Editing a minibinder against 5-carboxymethyl-2-hydroxymuconate isomerase

The binder covered two neighbouring helices and a short loop of bacterial 5-carboxymethyl-2-hydroxymuconate isomerase, where a largely nonpolar patch was rimmed by glutamines, histidines and aspartates. All structures and binding outcomes here were computed by a model, and none was measured.

Target sequence: MPHLVIEYSANLVGFDPQTTLNHANQMLDAVGLFQEIDIKSRALACPVFQVGLADSGRGFMHARLALMPGRTPQQKSDVSQGLLHVLRQALPVLPQLHVQLSVELYELDASCYAKESMLGGEPMGN

Starting binder: NDDDDEEDEEYEEFLKRRIARTKKLIAKHYKKGGAGGPVVIFLYELLAFVAARLARHRARRRR

Here is the predicted structure of the unmutated complex.
């Protein structure tokens, strides 16, 4: 149910997206709001990007988390701050680069969400 | 009021449960790779982060 996307500017030399996704999933599992197996994350490098009007020296890392409604504002803030912490820890030392880190949460409409698990080409029950 | 106190108490319990889950993950990964493994190092830093959030929340409640 939760879907995490991390988009980042391709100039983050030394950034390890696979380790970052593992750490993000560990943090999301520890929050206790999700089933472990349902946490699906991916990272997308952006080789074409623009930060403001500068020609160089800027970058970004942005996380978007989709989750179902029913969490309190404090729980959602805790999740967004936890994801921000993961991004901060993942950022390599880049002394010539001003990098902006951001997190947004998006609540899905449960009536419009469809999911099915497959094993060996066959649907699984819940 | 009573609704604010309930929300604050629920959030404190949520943070406590999050700490407990993080400790459980540390124990699990410690068995696999020991204290120096990269996941264990991250989880200890995460634990410190959550503990600080709990401490700040408790301080806000005392005011």
């Amino acid at each position: 149910m939760p879907h995490l996307v991390i988009e980042y500017s391709a100039n983050l030399v030394g950034f390890d997206p696979q380790t970052t996704l593992n750490h993000a999933n560990q943090m999301l599992d520890a929050v206790g709001l999700f089933q472990e197996i349902d946490i699906k994350s991916r990272a997308l490098a952006c080789p074409v990007f623009q930060v403001g009007l500068a020609d160089s020296g800027r970058g970004f890392m942005h996380a978007r988390l989709a989750l179902m409604p029913g969490r309190t504002p404090q729980q959602k803030s805790d999740v967004s701050q936890g994801l921000l912490h993961v991004l901060r820890q993942a950022l390599p030392v880049l002394p010539q680069l001003h990098v902006q880190l951001s997190v947004e949460l998006y609540e899905l409409d449960a009536s419009c969400y469809a999911k099915e698990s497959m094993l060996g080409g066959e649907p699984m029950g819940n | 009021n009573d609704d604010d106190d309930e929300e604050d108490e629920e959030y404190e319990e949520f943070l406590k449960r999050r700490i407990a889950r993080t400790k459980k993950l540390i124990a699990k990964h410690y068995k696999k790779g020991g204290a120096g493994g990269p996941v264990v190092i991250f989880l200890y830093e995460l634990l410190a982060f959550v503990a600080a959030r709990l401490a700040r929340h408790r301080a806000r409640r005392r005011r």

The 63-residue binder laid its first helix across target Q26 to L33 and Q74 to D78. Its second helix reached target H23 to M27 and D78 to V86. Below, edited residues are always the binder's and their contact partners the target's. Each design was made from, and compared with, the best so far, called the baseline.

The first design combined Y11H and R18F. Y11 had touched target Q74 and hydrogen-bonded to D78, while R18 had touched V31 and formed a salt bridge with D78. The pair was predicted to boost binding greatly and became the baseline. H11 kept the tyrosine's contacts, and F18 lay against M27, A30 and V31. Covering that nonpolar patch probably outweighed the lost salt bridge, although neither edit was tested alone.

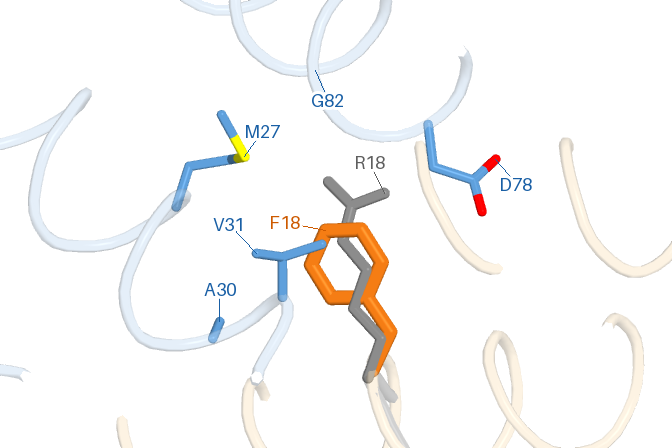
R18F near target M27, A30, V31 and D78, with the old side chain gray, the new one orange and target residues blue. These views use one predicted model apiece and draw its polar contacts as dashes; some don't hold up in repeat predictions, and the text doesn't count them.

F14H and F18L replaced the ring touching target V31, L33, Q75 and D78 and the ring over M27, A30 and V31. This was a much poorer predicted binder. H14 kept the same partners, but L18 no longer reached M27. Smaller or more polar side chains presumably covered the patch less well.

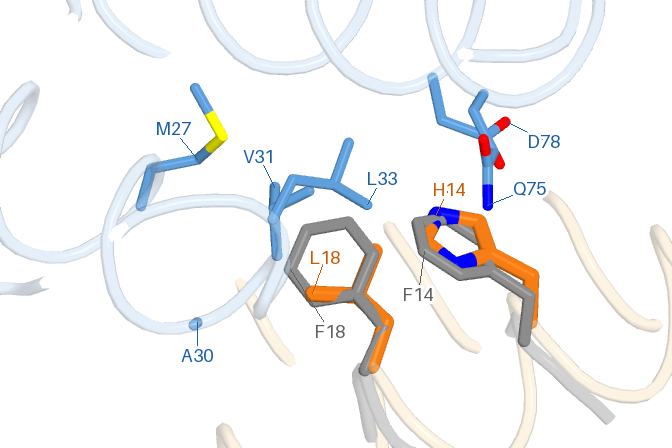
F14H and F18L beside target M27, V31, L33 and Q75.

Next came F42P, E45R and L46F. F42 had rested on target H23 and V86, E45 had grazed H85 and Q89, and L46 had touched M27. The edits were expected to hurt badly. R45 hydrogen-bonded to Q89 and F46 added G82 and H85, but P42 lost V86. Proline may also have distorted the binder's helix.

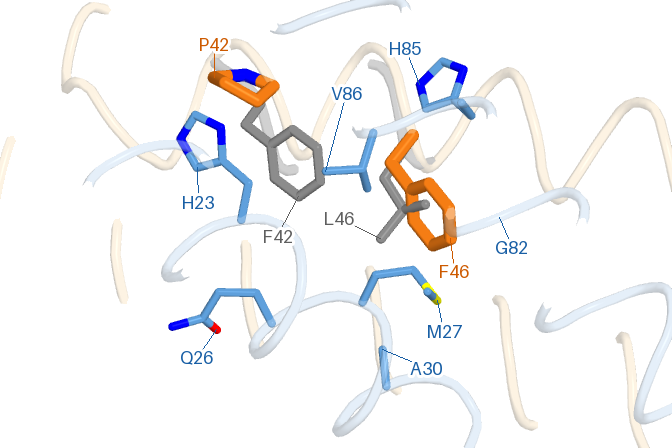
L46F and F42P with target H23, M27, H85 and V86.

R21V and H29T altered an arginine lying on target A30 and G32 and a histidine hydrogen-bonded to Q26. They were predicted to diminish binding sharply. V21 kept only A30, T29 had no stable partner, and binder L25 and V39 lost contacts too. Both new residues were beta-branched, which may have unsettled the helix.

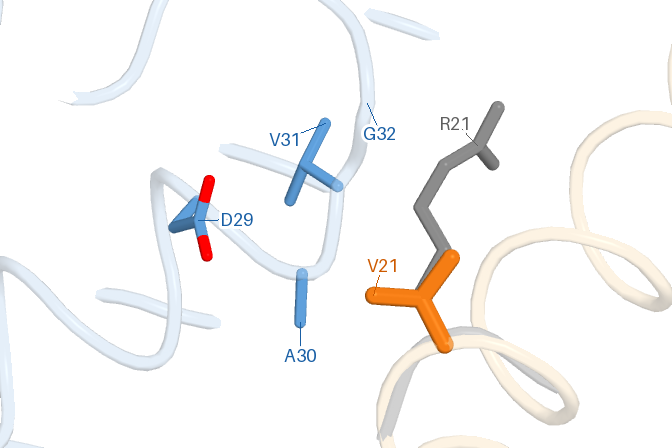
R21V next to target A30 and G32.

Of the residues changed by G37A, E45S and A51E, only E45 had reached the target, brushing H85 and Q89. The design was a better predicted binder, and all three edits were carried forward. S45 formed hydrogen bonds with H85, including through backbone, while binder V39 gained H23 and F42 gained Q89. The small serine may have let the helix settle closer, though its share could not be separated.

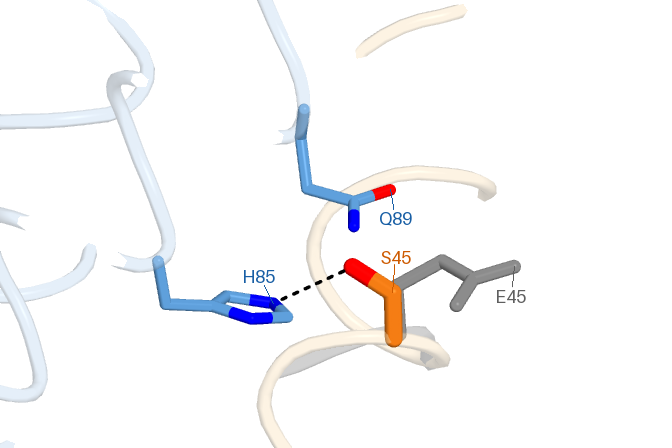
E45S with target H85 and Q89.

L15N, V39S and R53K followed. L15 had grazed target D78, V39 had touched H23 and Q26, and R53 had engaged S77, D78 and Q81. The combination was expected to hurt. S39 hydrogen-bonded to Q26, which binder H29 released, and K53 kept the D78 salt bridge but lost S77 and Q81. Lysine apparently supplied the charge without matching arginine's broad, bond-forming tip.

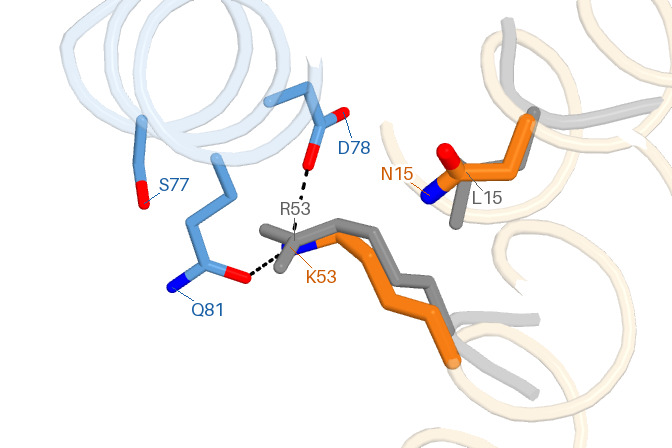
R53K and L15N near target S77, D78 and Q81.

T22I, H29E and R60K changed a threonine skimming target A30, the histidine on Q26 and an arginine with no lasting contact. Predicted binding was essentially unchanged, so the baseline stayed. E29 still hydrogen-bonded to Q26, suggesting that another polar side chain could serve there.

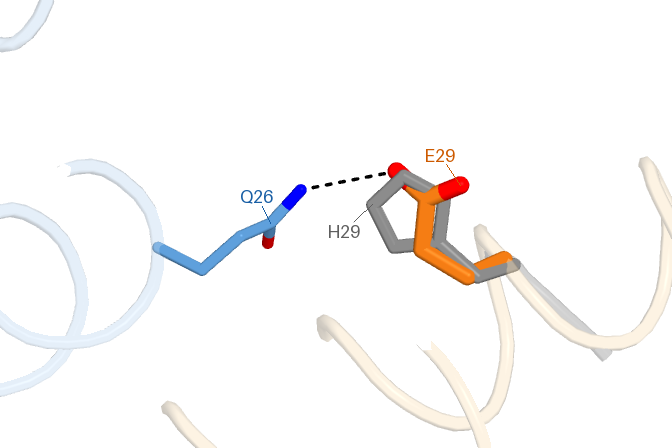
H29E beside target Q26.

H29E was then paired with V39P, where the old residues had both touched target Q26 and the valine also H23. This was expected neither to help nor to hurt, and was not kept. Both contacts became marginal, while binder L43 picked up Q26, perhaps compensating.

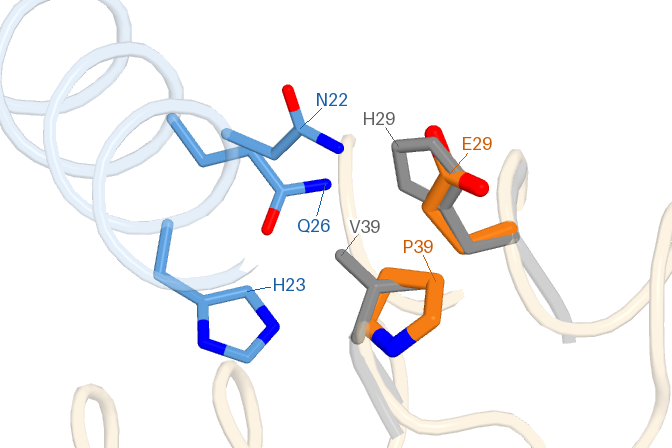
V39P and H29E with target N22, H23 and Q26.

In the design with E7F, L25Y and F42V, E7 had been free, L25 had touched target A30, and F42 had spanned H23, V86 and Q89. It was a far poorer predicted binder. F7 gained T72 and Q74, and Y25 hydrogen-bonded to target D29, but V42 held only H23. New peripheral contacts seemingly could not repay the loss of the ring.

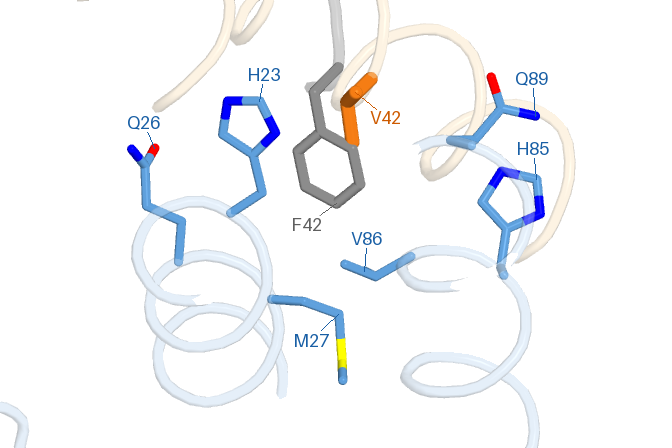
F42V among target H23, V86 and Q89.

F18L, F49Y and R53L edited the ring over target M27, the ring on Q81, G82 and H85, and the arginine paired with D78. The set was predicted to diminish binding greatly. L18 lost M27, Y49 hydrogen-bonded to Q81 but left G82, and L53 scarcely reached D78. Losing both nonpolar packing and the salt bridge was the likely cost.

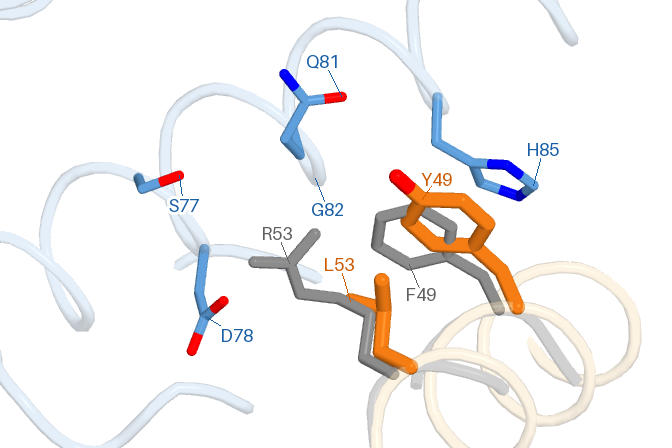
F49Y and R53L with target D78, Q81, G82 and H85.

Another design carried R17H, F18M and F42L. R17 had only brushed target A30, whereas F18 had covered M27, A30 and V31, and F42 had covered H23, V86 and Q89. These edits were expected to hurt. M18 retained just V31 and L42 lost V86, suggesting that nonpolar character was insufficient without a ring's breadth.

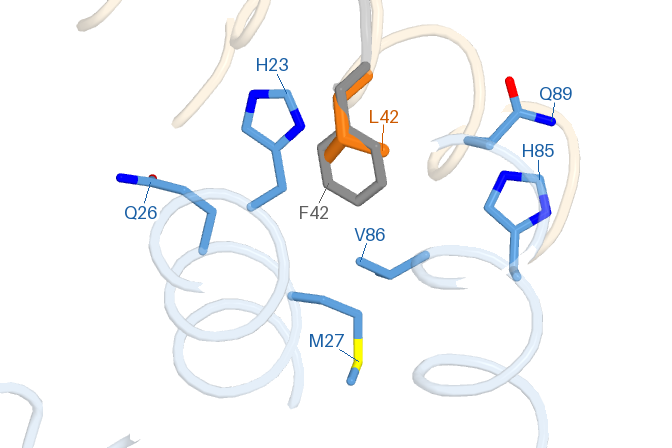
F42L near target H23, V86 and Q89.

E7I and L46H replaced a free glutamate and the leucine on target M27. The result was a poorer predicted binder. I7 grazed Q74, and H46 kept M27 and hydrogen-bonded to H85, but binder S45 lost its backbone bond to that histidine. The new bond may simply have competed with an existing one.

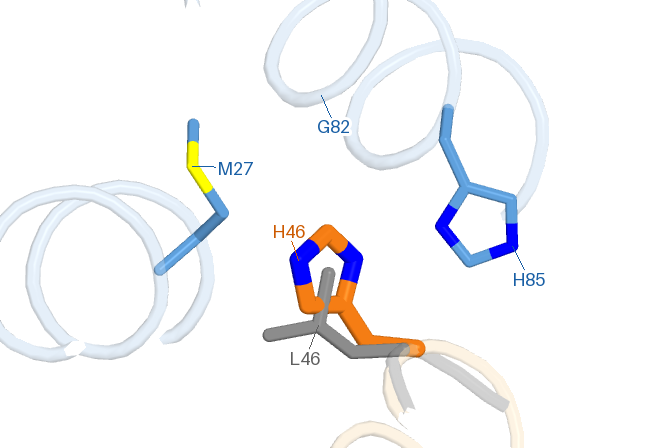
L46H with target M27, G82 and H85.

E7S, F14Q and F18L changed the same glutamate and both rings flanking target V31. They were predicted to diminish binding. Q14 held only Q75, giving up V31, L33 and D78, and L18 again fell short of M27. The nonpolar patch was probably left too exposed.

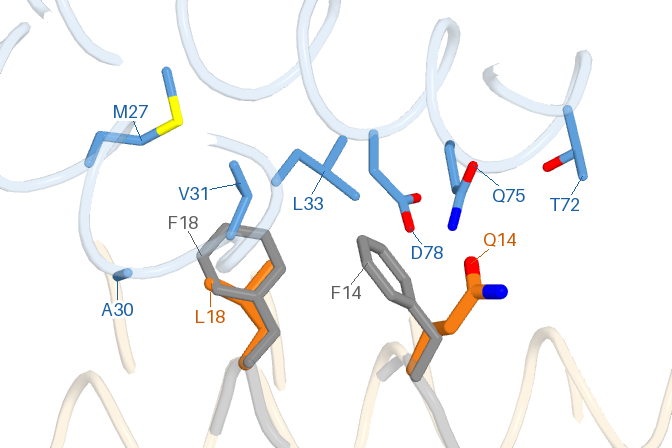
F14Q and F18L beside target M27, V31, L33 and Q75.

With R21H, P38D and L43Y, the arginine had lain on target A30 and G32, while P38 and L43 had skimmed H23 and Q26, respectively. The trio was expected to hurt. H21 hydrogen-bonded to the A30 backbone but lost G32, and Y43 settled on Q26. Binder H29 lost Q26 and F18 lost M27, so the new contacts may have displaced more useful ones.

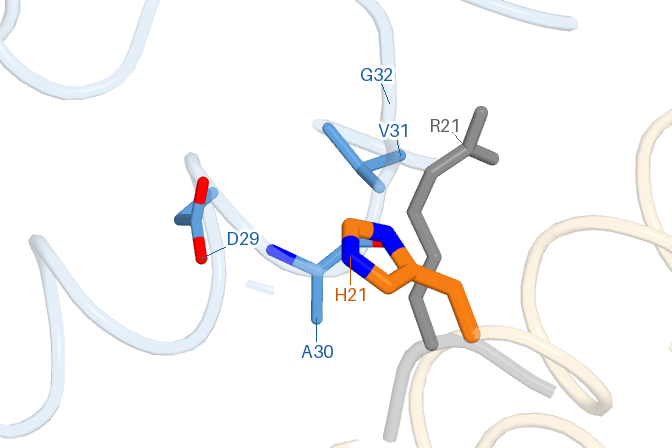
R21H alongside target D29, A30, V31 and G32.

G36K and R62A changed a loop residue and one near the binder's end, neither in steady contact with the target. Predicted binding stayed about level, and the baseline was retained. The new residues found no partners either, which probably explained the indifference.

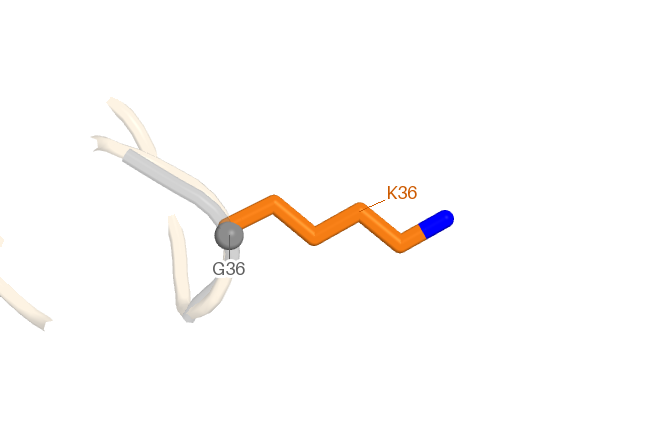
G36K, with no target residue near enough to draw.

F14H and F18D returned to the rings covering target M27, A30, V31 and L33. This design was a poorer predicted binder. H14 hydrogen-bonded to Q75 but lost its other partners, and D18 touched only V31. A carboxylate was presumably ill suited to so nonpolar a surface.

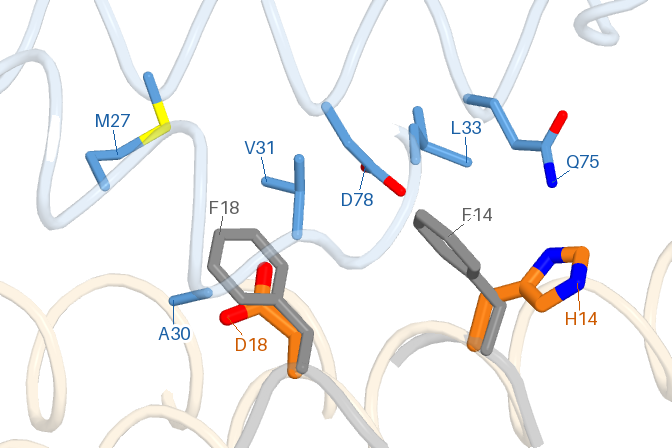
F14H and F18D with target M27, V31, L33 and Q75.

D8S, R21A and L46F replaced a free aspartate, the arginine on target A30 and G32, and the leucine on M27. Together they were predicted to diminish binding. A21 lost G32. F46 added G82 and H85, but binder S45 lost its backbone bond to H85 and F42 lost Q89, hinting that the larger ring crowded its neighbours.

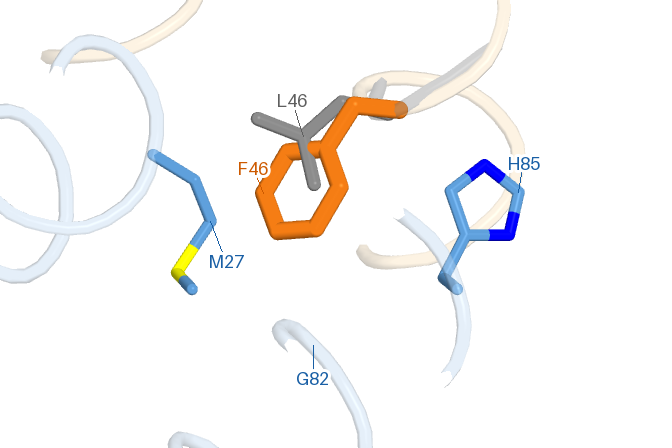
L46F near target M27, G82 and H85.

L25M, F42Y and L46E altered the leucine on target A30, the ring across H23, V86 and Q89, and the leucine on M27. They were expected to hurt. All three positions kept their partners and M25 added Q26, so the contacts explained little. Placing a charge against M27 was one plausible penalty.

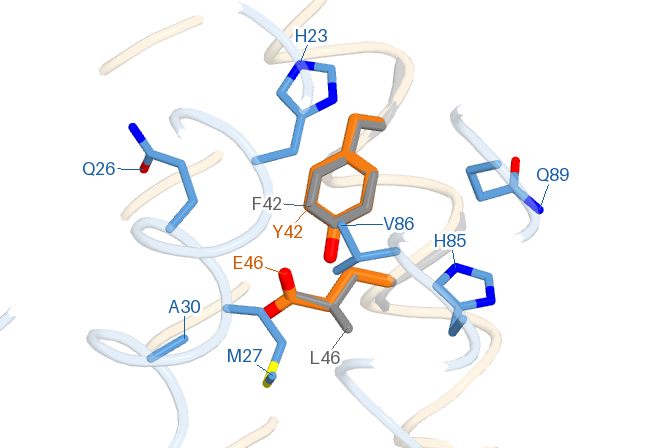
F42Y and L46E among target H23, M27, V86 and Q89.

R21E and F42Y changed the arginine on target A30 and G32 and the ring on H23, V86 and Q89. The pair gave a poorer predicted binder. E21 lost G32, while Y42 hydrogen-bonded to the H23 backbone but lost Q89. The shorter reach at 21 or the added hydroxyl at 42 could have been responsible.

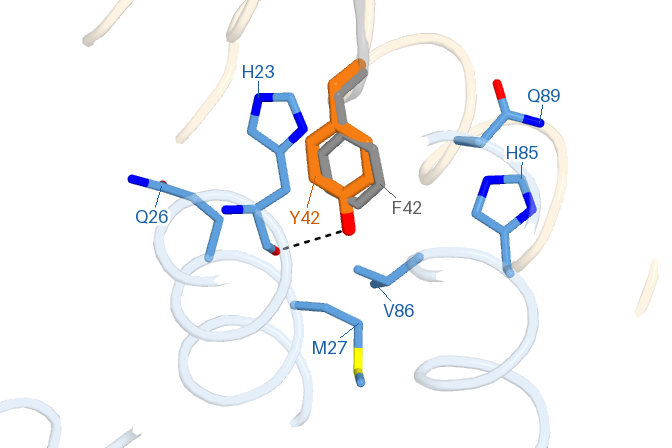
F42Y beside target H23, V86 and Q89.

The best design overall was the fifth, carrying Y11H, R18F, G37A, E45S and A51E. It was a far better predicted binder than the start, with a confidently modelled interface.

Final sequence: NDDDDEEDEEHEEFLKRFIARTKKLIAKHYKKGGAGAPVVIFLYSLLAFVEARLARHRARRRR

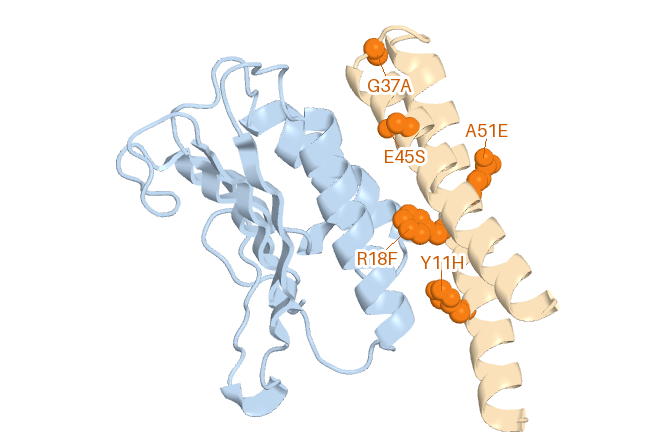
The final complex, with the target pale blue, the binder pale orange and side chains that differ from the start as orange spheres.

Since edits always came in groups, the preferences at single positions remained inferences. The predictions favored a core of binder phenylalanines: F14 on target V31 and L33, F18 on M27, A30 and V31, F42 on H23, V86 and Q89, and F49 on Q81, G82 and H85, joined by leucine at 46 on M27. Around that core they favored a hydrogen-bonding residue at 11 and arginine at 53 for target D78, arginine at 21 to reach G32, and a small polar residue at 45 facing H85. Binder positions 29 and 39 tolerated some change, as did the noncontacting 36, 60 and 62. The predictions argued against shrinking the core rings or making them polar, putting proline at 42, adding bulk or charge at 46, shortening the arginines at 21 and 53, and trading core packing for extra contacts at the rim.